A binder at this site has to satisfy exposed backbone hydrogen-bonding groups and cover aromatic side chains, all among acidic and basic residues that are costly to strip of water. The target is an ImmA/IrrE family metallo-endopeptidase from Alicyclobacillus. All structures and outcomes here are computed predictions, untested by experiment.

Target sequence: MERLLEVIQREGIHLKYDHLDYQDRKLYGLYFYDRNRDKSFIVLDVMLDFHPILHRCVLAEELGHYFTVPRSKFTKPFASYGDRMELSRDERRALKWAARFLISDEELDVALKRTCGSIVEIAEHLCVTPEIAAIRLEIRRMCA

Starting 64-residue minibinder: MRIRIQVGDFIIRIEVESLSELYIHARLPDINKLVSLEIKPKKDGKSIRAYDLDNKEPVSATIE

Backbone model:
Amino acid sequence: MERLLEVIQREGIHLKYDHLDYQDRKLYGLYFYDRNRDKSFIVLDVMLDFHPILHRCVLAEELGHYFTVPRSKFTKPFASYGDRMELSRDERRALKWAARFLISDEELDVALKRTCGSIVEIAEHLCVTPEIAAIRLEIRRMCA
Amino acid sequence: MRIRIQVGDFIIRIEVESLSELYIHARLPDINKLVSLEIKPKKDGKSIRAYDLDNKEPVSATIE
């Protein structure tokens, strides 16, 4: 958590906590970039304070959007449907950024030695969600 | 101003200054949603347009 907060402060990202749920629909977090003002924002749901592992992983994912969606893509006004659609294909890159940030190669090596290699056991050892652990393993396999 | 965006069965509420062009990534338990929002000047007010980039369709956005 400290490493994430240091990066957010260094980058000048506006971090806020708010009630994001509506009725029965849960929303954990938002990342958005205001092109007109060149400002980046992360808003997290206040309930994440009660879920430390989820809190860290959601914050890392939103920070991943900041680093993986080039702000230079927003230098022109939205002119057409096609321009907007080209940006949507990069969303998985944010999750990969978060997984690399949260789990070093050394930490992954230790987790693989100390578990049976199941995603759930690796996630518990690394104190991350199973989703983040699975993505981190995918990154290792792709780079092999 | 506060903008309400209806994306399928969930709602994004965000606070923006006045004229804005935003890309929004929303994290739900099982999925992420990508939305664009455009607020531009108009003759006697503001034009608000929003688009669900995952399902490739326009969505409703209003000022609360």

Replacements are always in the binder, and each variant is built on and compared with the running best.

The first variant has valine in place of Ile24, which rests on target Phe32, and histidine in place of Leu28, which contacts target Leu27. Predicted affinity rises sharply, making this the running best. Both sit in the third strand, which pairs with the target's backbone. Val24 still meets target Phe32 and His28 has no steady partner, so the contacts leave the gain unexplained.

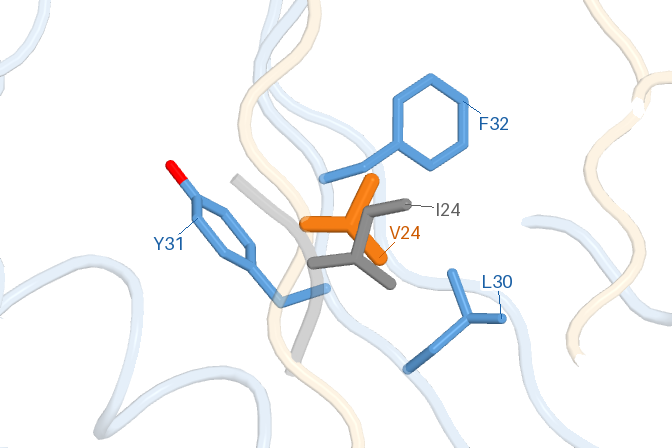
Valine in place of Ile24 near target Phe32, with the old side chain gray, the new orange and target residues blue. Throughout, dashed lines are the polar contacts of just the one model drawn; the text goes by what most predictions agree on, which may be fewer bonds.

Next come tyrosine in place of Ile11, which grazes target Tyr22, and aspartate in place of Glu38, which lies against target Phe78. Computed binding is essentially unchanged, and neither is kept. Tyr11 contacts target Tyr22 and Gln23, and Asp38 pairs with target Arg35, but packing lost elsewhere may offset this.

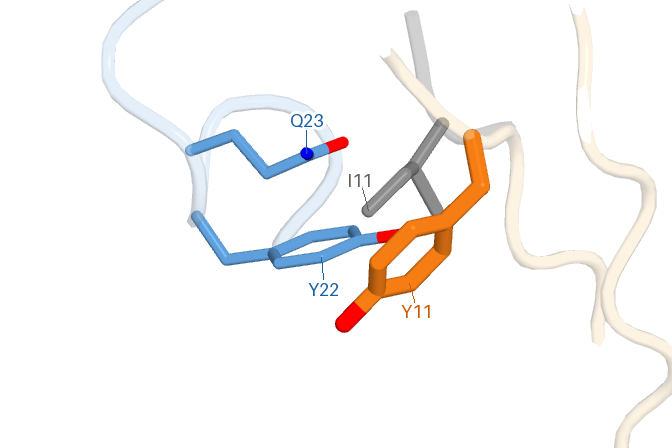
Tyrosine in place of Ile11, with target Tyr22 and Gln23.

Lysine goes in place of Asp30, a loop residue salt-bridged to target Arg25, and tyrosine in place of Leu34, which meets target His65, Asp90 and Glu91 from the fourth strand. This variant is predicted to bind more tightly, and both carry forward. Lys30 only brushes target Asp24. Tyr34 lies against target His65, Glu91 and Arg92 and hydrogen-bonds to the target backbone at Ala94 and Leu95. A hydroxyl-tipped ring plausibly suits this polar patch, though either replacement could be responsible.

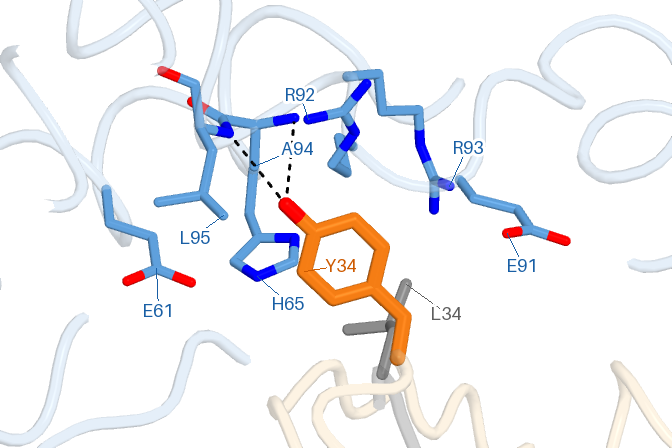
Tyrosine in place of Leu34, with target His65, Glu91, Arg92, Ala94 and Leu95.

Binder Tyr23 pairs backbones with target Tyr33 and contacts target Arg35 and Tyr81, while binder Val24 touches target Phe32. With isoleucine in place of each, computed binding drops steeply, and no reliable arrangement emerges. Since the starting design accommodates Ile24, losing the aromatic ring is the likelier cause.

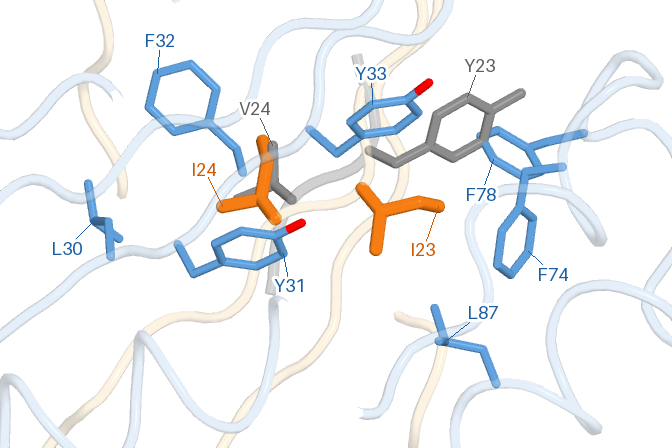
Isoleucine in place of Tyr23 and Val24, with target Phe32, Tyr33 and Phe74.

Another variant puts leucine in place of Ile14, a second-strand neighbor of target Phe32, and valine in place of Asp54, which has no lasting partner. Predicted affinity holds level, so the running best stands. Leu14 reaches target Leu30 as well as Phe32, but the binder shifts, apparently just trading contacts.

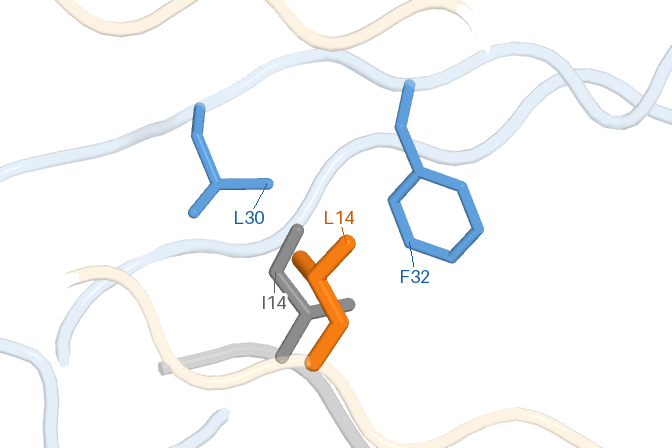
Leucine in place of Ile14, with target Leu30 and Phe32.

Now take tryptophan in place of both Val24, on target Phe32, and Ser36, which skims target Met85. The pair is predicted to destabilize the complex severely, leaving the binder's position uncertain. Such large rings may not fit between the closely apposed chains.

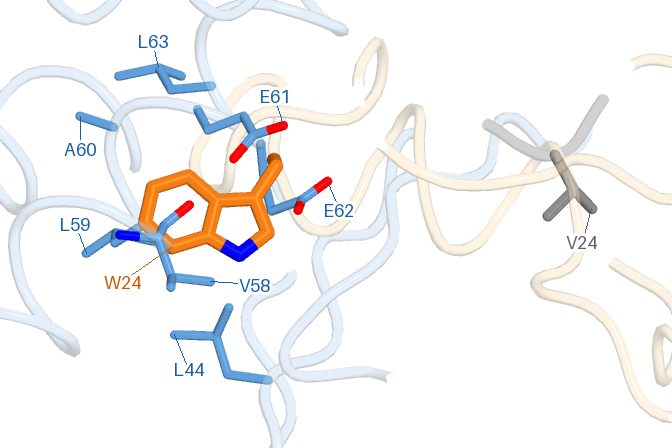
Tryptophan in place of Val24, overlaid on the earlier pose, with target Leu44, Val58 and Glu62.

Alanine in place of Ser36, still lightly touching target Met85, comes with leucine in place of Lys56, which salt-bridges target Glu86. Predicted affinity falls a long way, with no dependable docking. Losing the charge pair may matter, but hardly explains so large a fall.

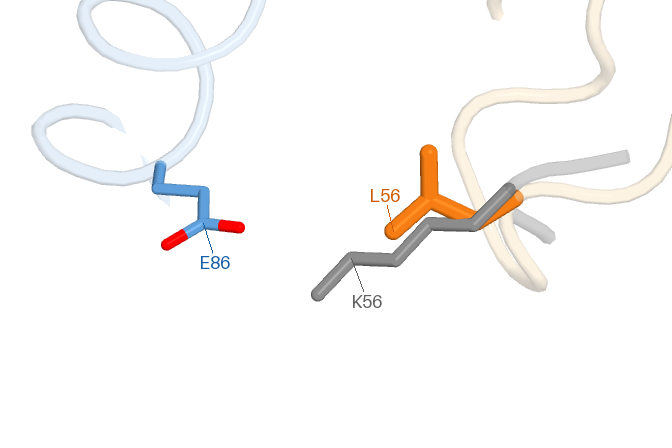
Leucine in place of Lys56, overlaid on the earlier pose, with target Glu86.

The next variant has lysine in place of Glu15 and isoleucine in place of Pro29. The glutamate makes a backbone hydrogen bond with target Lys16 and sits near target Asp18, while the proline touches target Lys26. Computed binding goes up, and both join the running best. Lys15 grazes target Asp18 and Phe32. Ile29 contacts target Lys26 and Tyr28, pairing backbones with the former. Relieving repulsion between acids could help, as could gaining the backbone NH that proline lacks.

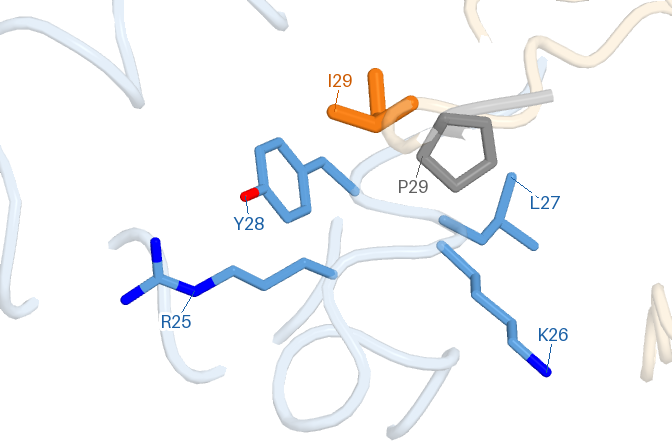
Isoleucine in place of Pro29, with target Lys26 and Tyr28.

Valine goes in place of Ile14, on target Phe32, and glutamate in place of Ser20, a loop residue hydrogen-bonded to target Asp34, Asn36 and Arg37. The result is predicted to bind more weakly. Val14 keeps its contact, but Glu20 loses those hydrogen bonds and brings negative charge near target Asp34, probably the main cost.

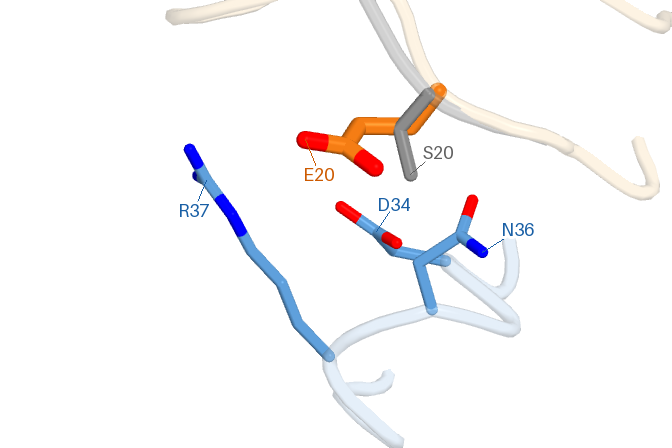
Glutamate in place of Ser20, with target Asp34, Asn36 and Arg37.

In the same loop, aspartate in place of Leu19, which brushes target Arg37, accompanies glutamine in place of Glu21, which holds target Arg35 by backbone pairing and a salt bridge. Computed binding goes far down, and the complex is poorly defined. Neutralizing the arginine's partner is one plausible cause, and altered loop shape another.

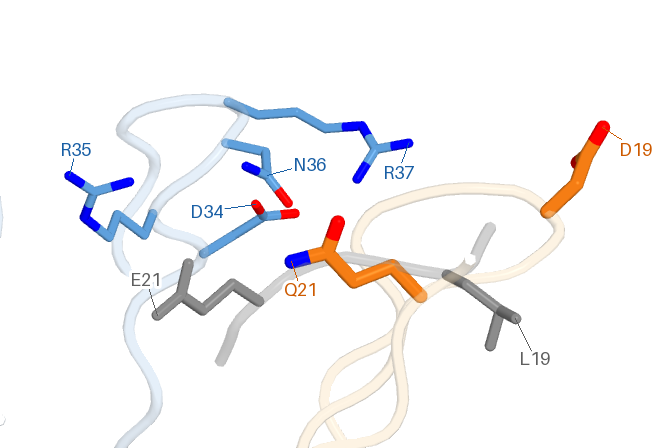
Aspartate in place of Leu19 and glutamine in place of Glu21, overlaid on the earlier pose, with target Arg35 and Arg37.

Binder Ser18 hydrogen-bonds to target Arg37, as binder Ser20 does to target Asp34, Asn36 and Arg37. With tyrosine in place of both serines, predicted affinity plunges and the binder finds no clear seat. Tyrosine presumably holds its hydroxyl too far out to recreate these bonds.

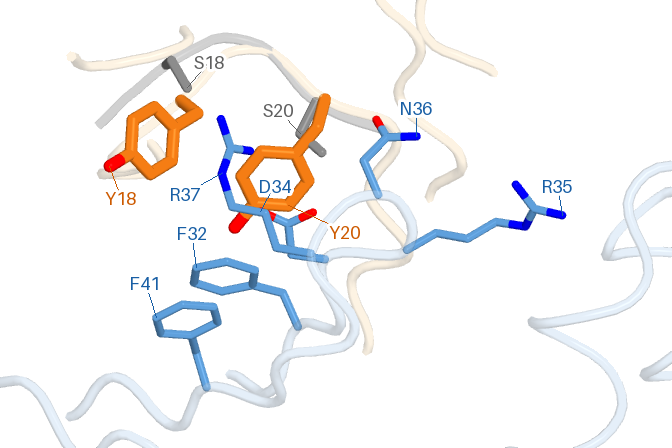
Tyrosine in place of Ser18 and Ser20, overlaid on the earlier pose, with target Asp34, Asn36 and Arg37.

Isoleucine in place of Val24, on target Phe32, and leucine in place of His28, now against target Lys26, restore the starting residues. Computed binding goes down. Ile24 retains its contact, Leu28 only skims target Lys26 and Leu27, and binder Asp9 loses its bonds to target Lys26. This agrees with the first variant, again without separating the two positions.

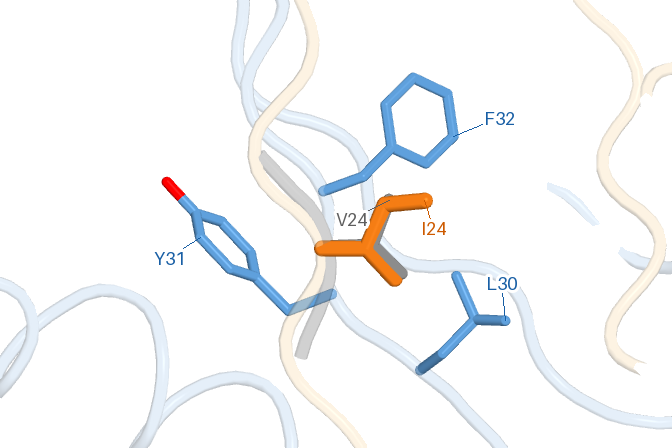
Isoleucine in place of Val24, with target Leu30, Tyr31 and Phe32.

Consider proline in place of Leu19, at the edge of target Arg37, with tyrosine in place of His25, which pairs backbones with target Tyr31 and nestles against target Tyr31, His65 and Val69. Much weaker binding is predicted, without a trustworthy structure. Proline may distort the loop, or the larger ring may crowd its neighbors.

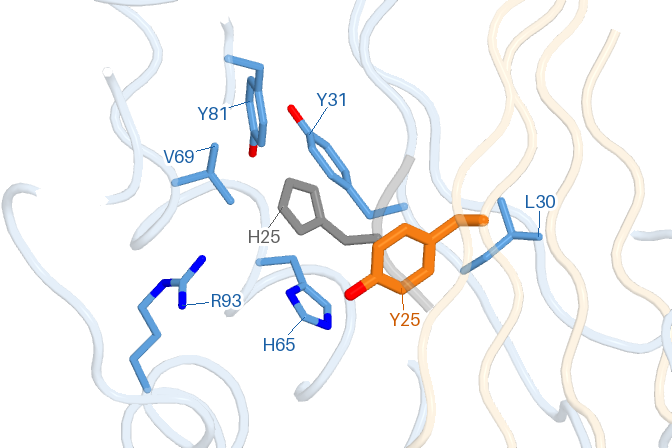
Tyrosine in place of His25, overlaid on the earlier pose, with target Tyr31, His65 and Val69.

On the second strand, histidine goes in place of Phe10, which covers target Lys26 and Leu27, and valine in place of Lys15, which grazes target Asp18 and Phe32. Predicted affinity falls sharply. His10 has no steady contact, Val15 makes only glancing ones, and backbone bonds to target Arg25 and Lys26 disappear. That target loop may need a nonpolar ring to lean on.

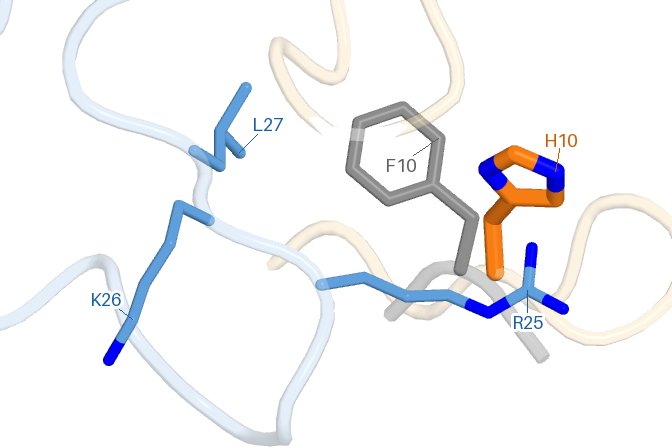
Histidine in place of Phe10, with target Arg25, Lys26 and Leu27.

Aspartate in place of Glu21, the partner of target Arg35, is combined with proline in place of Ile29, which contacts target Lys26 and Tyr28. Together they are predicted to destabilize the complex greatly. Asp21 keeps its backbone bonds but loses the salt bridge, perhaps for lack of reach, and Pro29 gives up the backbone bond to target Lys26. Both losses probably contribute.

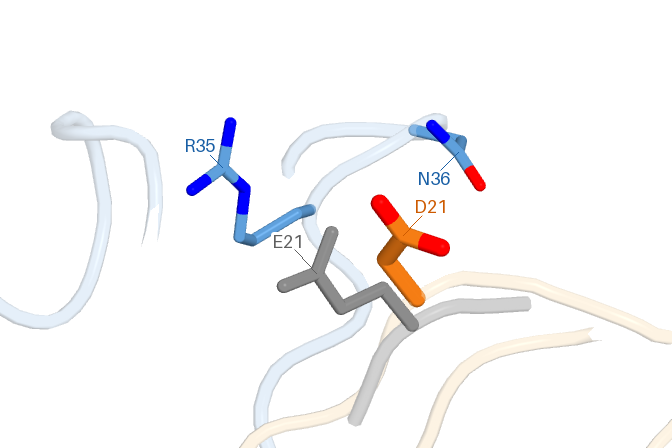
Aspartate in place of Glu21, with target Arg35 and Asn36.

Serine goes in place of Ala26, lightly touching target Leu27 and Leu30, and glutamine in place of Arg27, which salt-bridges target Glu61 and Glu131 and rests on target Leu95. Computed binding drops heavily, and no convincing placement is found. A neutral amide likely compensates those acids poorly, although serine beside the leucines could also hurt.

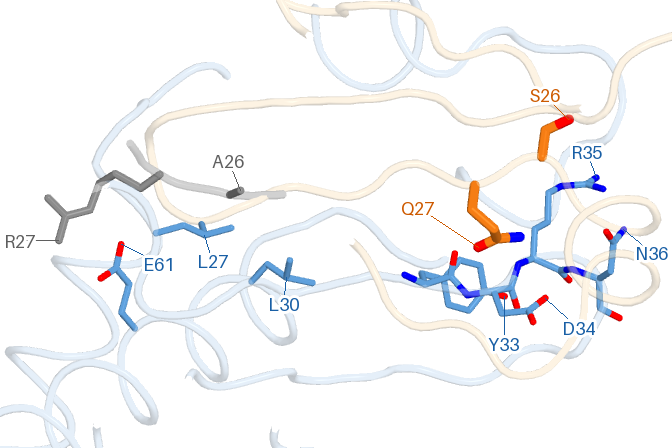
Serine in place of Ala26 and glutamine in place of Arg27, overlaid on the earlier pose, with target Leu27, Leu30 and Glu61.

Valine in place of Tyr23, now against target Arg35, Phe74 and Tyr81, comes with arginine in place of Ile29, beside target Lys26 and Tyr28. This variant is predicted to bind far more weakly, with its geometry unresolved. As with isoleucine at 23, the missing ring is a suspect, but so is positive charge near target Lys26.

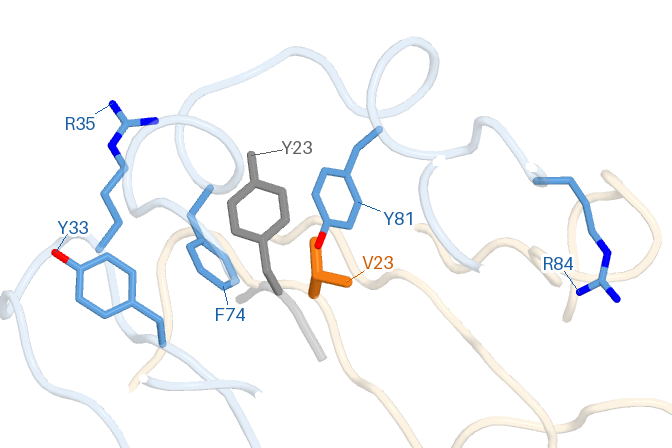
Valine in place of Tyr23, with target Tyr33, Arg35, Phe74 and Tyr81.

The best design overall carries Lys15, Val24, His28, Ile29, Lys30 and Tyr34. Its interface is confidently modelled, and it is predicted to bind far more tightly than the start.

Final sequence: MRIRIQVGDFIIRIKVESLSELYVHARHIKINKYVSLEIKPKKDGKSIRAYDLDNKEPVSATIE

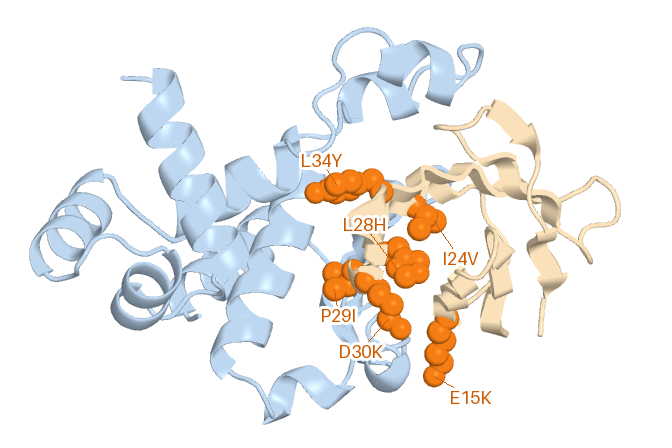
The final complex, with the target pale blue, the binder pale orange and side chains that differ from the start as orange spheres.

The predictions favor a binder that pairs its backbone with the target's, through positions 21, 23 and 25 to target Arg35, Tyr33 and Tyr31, and through 29 and 30 to target Lys26 and Arg25. Side-chain preferences are less certain, because replacements come in pairs. For polar contacts, they point to binder Glu21 facing target Arg35, binder Arg27 between target Glu61 and Glu131, and small hydrogen-bonding residues at 18 and 20. For packing, they favor binder Phe10, Tyr23, His25 and Tyr34, along with Val24 and His28 together. They disfavor bulky rings at 18, 20, 24 and 36, acids at 15 and 20, proline at 29, and shortening or neutralizing the salt-bridging side chains at 21 and 27.